Shaping a minibinder to a helical face of TTC28

The site on TTC28 from Branchiostoma lanceolatum posed a problem of mixed chemistry. Leucines and aromatic rings lay among glutamines and acidic groups, so a binder had to cover greasy surface without stranding polar atoms away from water. All structures and binding effects described here were computed, and none has been tested by experiment.

Target sequence: MHRKQLHSPRTAIQYYEQHLALARQLMDRHEEGLAYNNLGLAHYEMGEYETALEWHQKHLKMSQESGDKTAQITAHQNIAASYGALGKLDLARSHYQSAMTIAMETGDKQEQEDIARSLGKLQ

Starting binder: MNFRELFGPESDEPFTDEDKADALEFVKRQRRLDPSITIAEAYAIWLERRRERREREARERRGA

The binder had 64 residues and three helices. F3 and F7 in helix 1 lay against target Y15 and its neighbors. From helix 2, L24 and K28 touched target L26, and R31 formed a salt bridge with target D28. Helix 3 set I39 among target H19, L22, A23, L26, D28 and E31, with Y43 and L47 against target Y15. Each mutant carried swaps in the binder and was compared with the baseline, the best design up to that point.

V27→F + L47→Y came out far behind in the prediction. Binder V27 in helix 2 had only grazed target L22 and L26, while L47 had rested on target Y15. The mutant could not be placed reliably on the target, so crowding by the larger rings remained a guess.

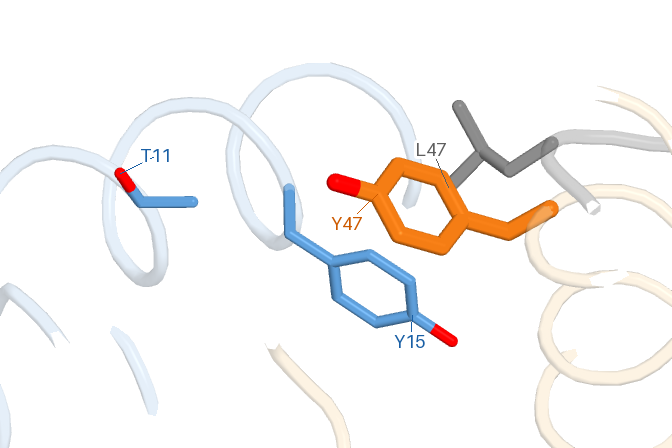
Binder L47→Y near target T11 and Y15, with the old side chain gray, the new one orange and target residues blue. Only one of the repeated predictions is pictured each time, with dashes for its possible hydrogen bonds; the text counts only contacts that most of the models share.

F7→L + A23→S was predicted to improve binding. The binder shifted, and L7 kept target Y15 while trading T11 and Q14 for packing and a backbone hydrogen bond with H7. In helix 2, alanine had scarcely reached target L22, whereas serine hydrogen-bonded to target Q18. Binder R4 also gained a bond to the target H7 backbone. These polar links may have helped, though neither swap was tested alone. This mutant became the baseline.

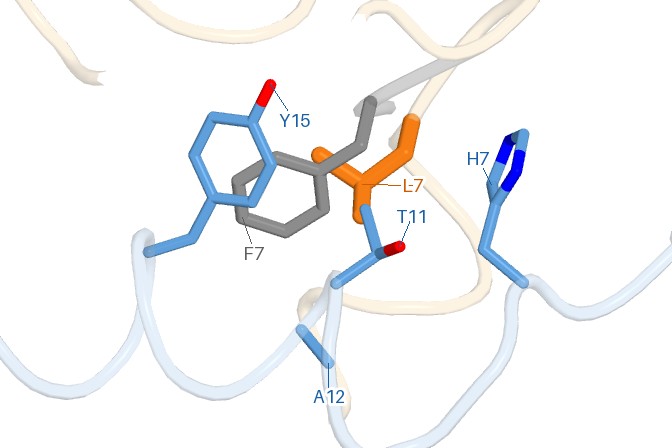
Binder F7→L near target H7, T11, A12 and Y15, with the old binder laid onto the new pose.

L7→A + E10→R + L24→Y was expected to be a much weaker binder. The short A7 lost target Y15, and R10 gave up the loop glutamate's contacts with target H7 and T11. Y24 touched the same residues as leucine had. As the binder shifted, F3 and R4 also lost contacts, suggesting that helix 1 had loosened.

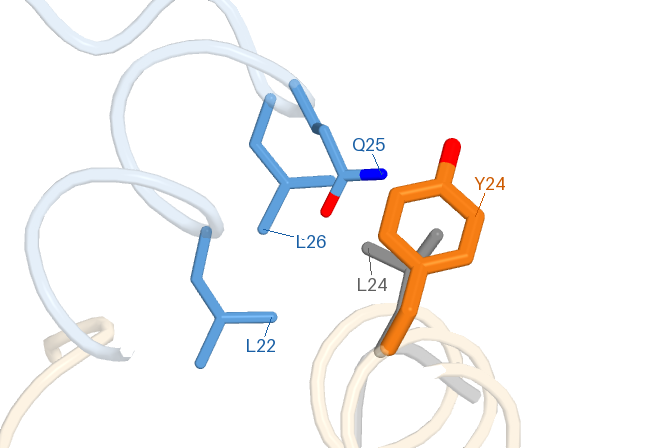
Binder L24→Y beside target L22, Q25 and L26.

F3→S + R4→W + L7→N was computed to be strongly unfavorable. The small, polar S3 and N7 made no lasting contact where their predecessors had covered target Y16, H19, H7 and Y15. W4 spread across target P9, A12, Y16, A42 and E45, but lacked arginine's salt bridge to E45 and its bond to H7. The added ring apparently could not repay these losses.

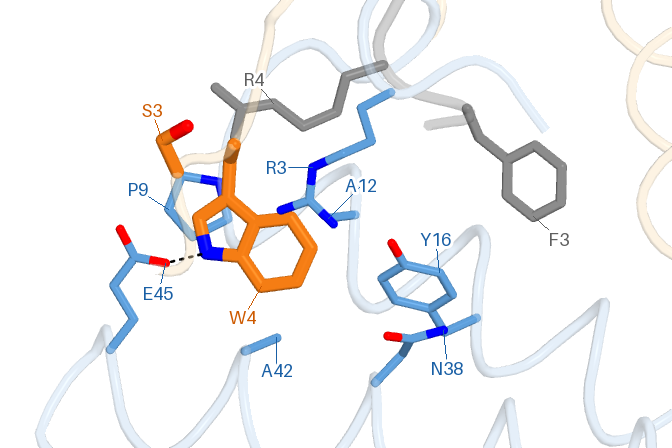
Binder R4→W and F3→S near target P9, A12, Y16 and E45, with the old binder laid onto the new pose.

G8→Y + E10→R + I39→V was predicted to impair binding severely. V39 retained isoleucine's contacts with target L26, D28 and E31. Y8 packed against target H7 and Y16 but lost glycine's backbone bond to H7, and binder R10, R4 and L7 also let go of H7 in a shifted pose. Glycine permits backbone angles that tyrosine resists, so the loop may have been strained.

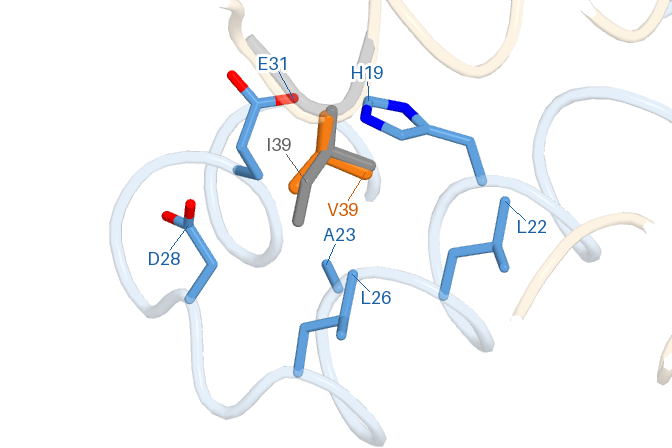
Binder I39→V beside target L22, L26, D28 and E31.

R4→L + L7→F + E10→H came out about level in the prediction, leaving the baseline in place. L4 kept only target A12, F7 kept only target Y15, and H10 had no stable partner. Binder G8 lost its bond to target H7 as well. Those links to H7 thus seemed dispensable in this combination, a caution against blaming them alone for the earlier results.

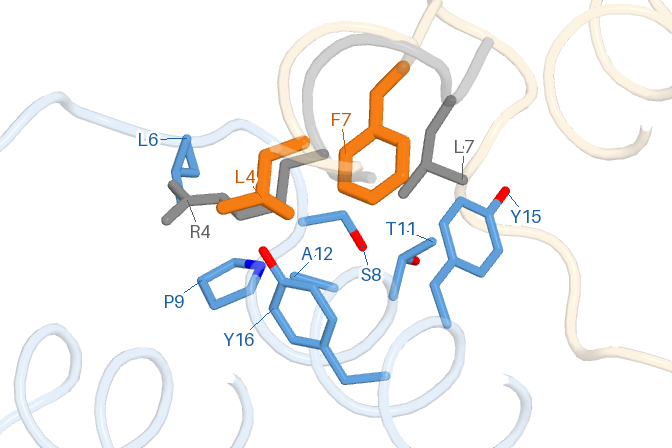
Binder R4→L and L7→F near target P9, A12, Y15 and Y16.

F3→W + G8→F + F15→W came out far behind in the prediction. W3 left target H19 and reached toward P9, A12, A42 and E45, while F8 exchanged the backbone bond to target H7 for packing on Y15. In the loop, W15 still touched target Q14, Y15 and Q18 but lost its backbone bond to Q14. The bulkier rings may have displaced the binder from a better fit.

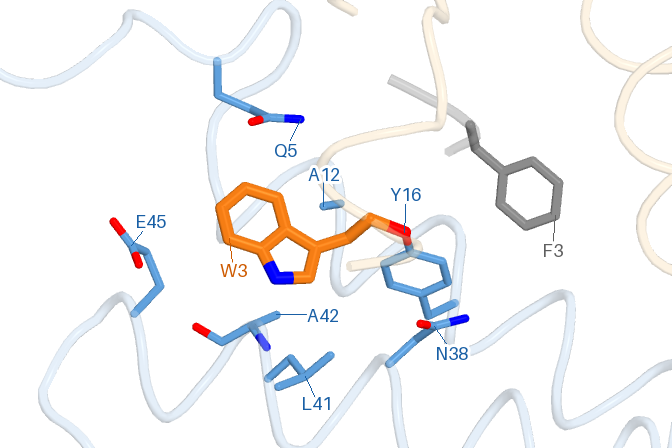
Binder F3→W near target A12, Y16, A42 and E45, with the old binder laid onto the new pose.

E10→K + R31→H + T38→I was computed to be highly unfavorable. No trustworthy pose emerged. Binder E10 had touched target H7 and T11, and loop residue T38 had brushed target E31. Histidine is shorter than arginine and mostly neutral, so losing the salt bridge from binder R31 to target D28 was one plausible cause.

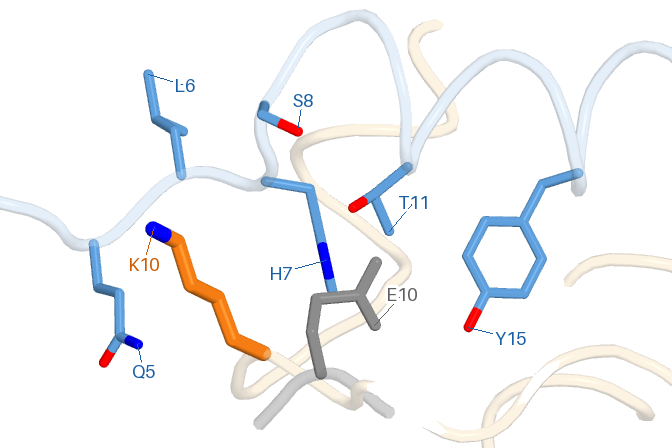
Binder E10→K near target H7, S8 and T11.

F3→L + F15→L + Y43→F was expected to be a stronger binder. L3 preserved contact with target Y16 and H19, and L15 kept the backbone bond to target Q14 and the packing against Y15 and Q18. F43 lost tyrosine's bond to the target Y15 backbone and its contact with H19, but still covered Y15, Q18 and L22. Binder I39 and A40 now reached target H19, so the trimmer side chains may together have let helix 3 settle. All three swaps entered the baseline.

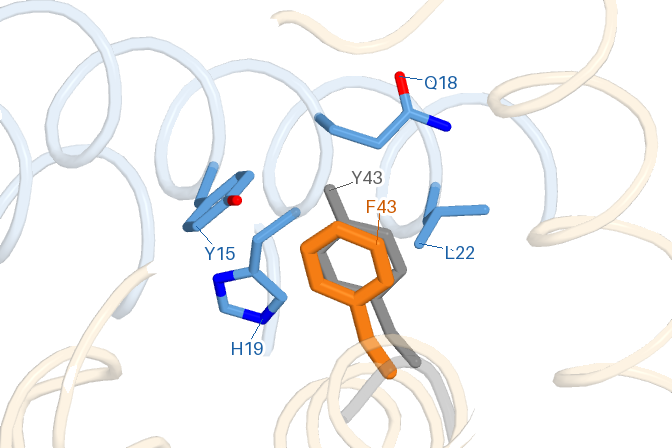
Binder Y43→F against target Y15, Q18, H19 and L22.

D12→N + E13→K + I39→R was predicted to impair binding greatly. The modeled placement was too uncertain to interpret. The binder's two acidic loop residues had only skimmed the target, whereas I39 had nestled against target L22, A23 and L26. Arginine might seem suited to nearby target D28 and E31, but putting its charge against that nonpolar patch was probably costly.

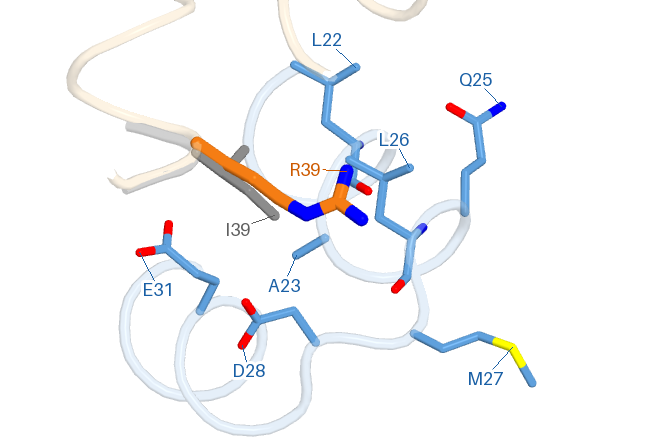
Binder I39→R near target L22, L26, D28 and E31, with the mutant laid onto the earlier design's pose.

D12→H + I39→H + L47→M was expected to be a far weaker binder. It too lacked a dependable pose. A polar ring at binder position 39 may have fitted the leucine patch poorly, although the swaps near target T11 and Y15 could also have contributed.

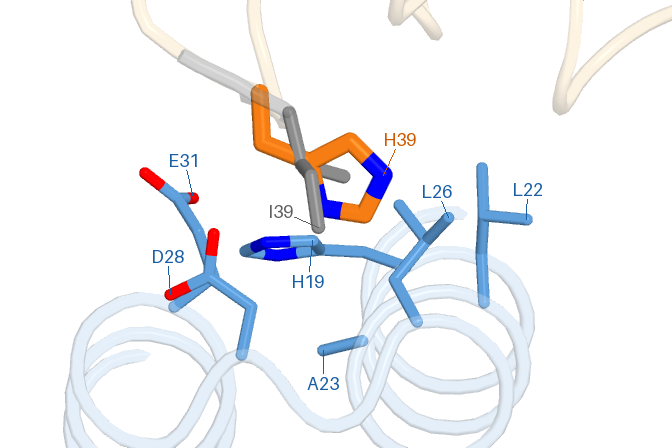
Binder I39→H near target H19, L22, L26 and E31.

S11→K + S23→D + F43→Y came out well behind in the prediction, by a large margin. In the loop, K11 lost serine's backbone bond to target Y15, and binder L15 lost its hold on target Q14 and Y15. D23 still bonded to target Q18, and Y43 touched the same residues as phenylalanine. The contacts pointed toward a disturbed loop without isolating a cause.

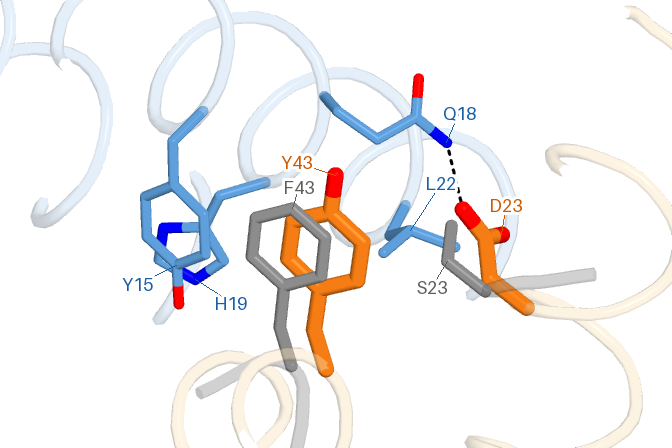
Binder F43→Y and S23→D near target Y15, Q18, H19 and L22.

E10→S + E13→R + L15→N was computed to be very unfavorable. Neither S10 nor R13 held the target. N15 hydrogen-bonded to target Q18 but surrendered leucine's packing and its backbone bond to Q14. The pose moved, and binder S23 lost target Q18. The new polar bond seemed a poor exchange for covering the target Y15 ring.

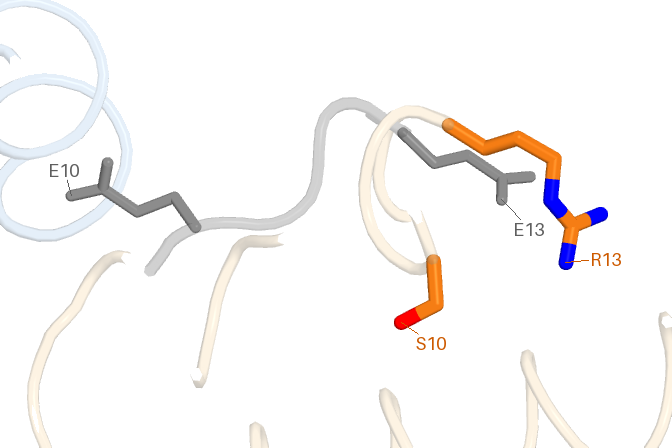
Binder E10→S and E13→R, with the old binder laid onto the new pose and no target residue close enough to draw.

L6→A + L47→V + R50→Y was predicted to improve binding. Position 6 in helix 1 had no steady contact before or after. In helix 3, V47 stayed against target Y15, and Y50 packed on that ring where arginine had hardly reached it. Binder D12 gained a hydrogen bond to target Y15, and E13 a backbone bond to target Q14. Fuller enclosure of the tyrosine offered a likely explanation, and these swaps were carried forward.

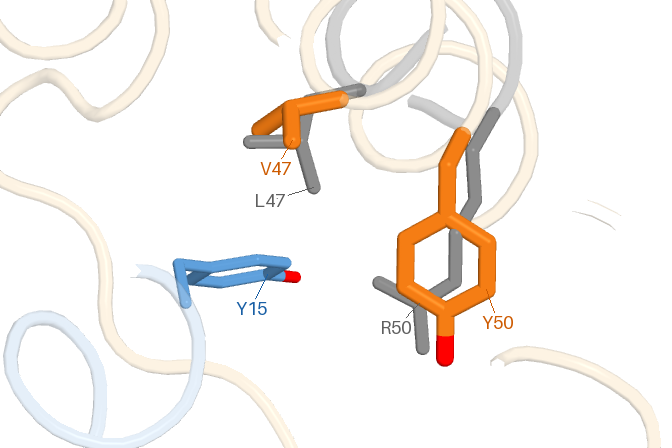
Binder L47→V and R50→Y around target Y15.

A40→L + R62→H was computed to be roughly neutral and was not kept. Like alanine, L40 touched target H19 and bonded through its backbone to target E31. Position 62, near the binder's end, stayed clear of the target.

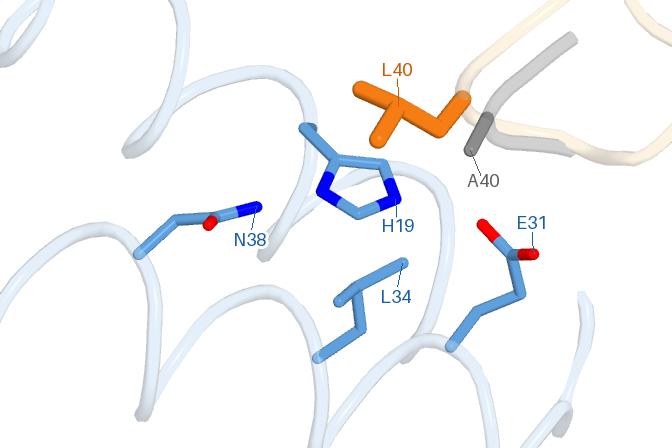
Binder A40→L near target H19, E31, L34 and N38.

L3→F + K20→F came out far behind in the prediction. L3 had no steady contact in this baseline, and F3 gained target Y15 and Y16. In helix 2, F20 traded lysine's packing and backbone bond with target Q18 for contact with A21 and L22. The binder shifted and D12 lost its bond to target Y15, suggesting that the new packing came at the expense of polar anchors.

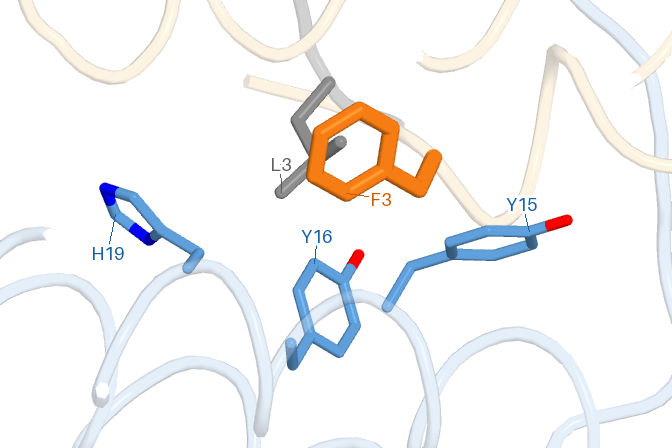
Binder L3→F near target Y15, Y16 and H19, with the old binder laid onto the new pose.

N2→T + A40→G + E41→Q left predicted binding essentially unchanged, and the baseline stood. Binder positions 2 and 41 made no sustained contact. G40 lost target H19 but kept the backbone bond to E31. Since leucine had also been tolerated, the backbone at position 40 appeared to matter more than its side chain.

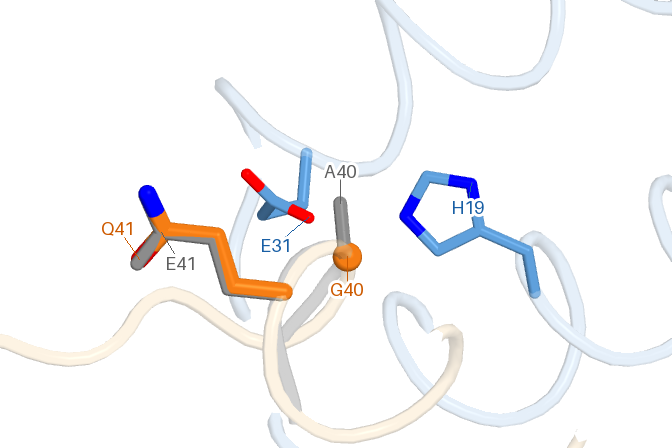
Binder A40→G and E41→Q near target H19 and E31.

The best design overall carried F3→L + L6→A + F7→L + F15→L + A23→S + Y43→F + L47→V + R50→Y. It was expected to be a much stronger binder than the starting design, and its interface was modeled with confidence.

Final binder: MNLREALGPESDEPLTDEDKADSLEFVKRQRRLDPSITIAEAFAIWVERYRERREREARERRGA

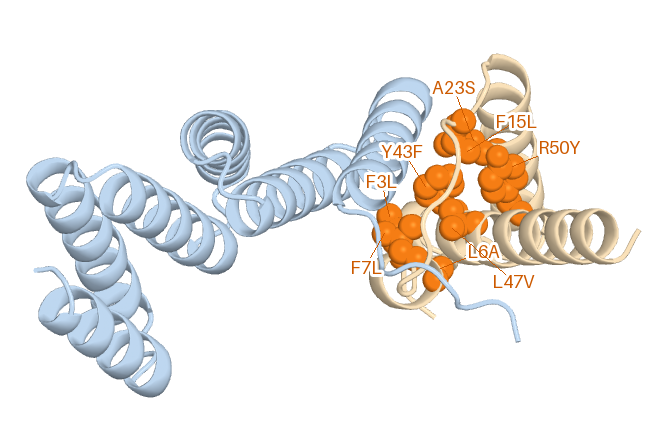
The final complex, with the target pale blue, the binder pale orange and side chains differing from the start shown as orange spheres.

The predictions favored surrounding target Y15 with nonpolar and aromatic side chains: leucine at binder position 15, phenylalanine at 43, valine at 47 and tyrosine at 50. They also favored keeping the aliphatic binder residues L24 and I39 against target L22 and L26. Polar links bordered this packing, running from binder D12 to target Y15, S23 to target Q18 and R31 to target D28. Binder backbone groups at 13 and 15 held target Q14, and those at 20 and 40 held target Q18 and E31, with position 40 tolerating varied side chains.

The predictions argued against charged or polar residues at binder positions 15 and 39, aromatic rings at 8 and 20, and changes that disturbed the loop beside target Q14 and Y15. Because swaps always came in groups, these preferences remained inferences about individual positions.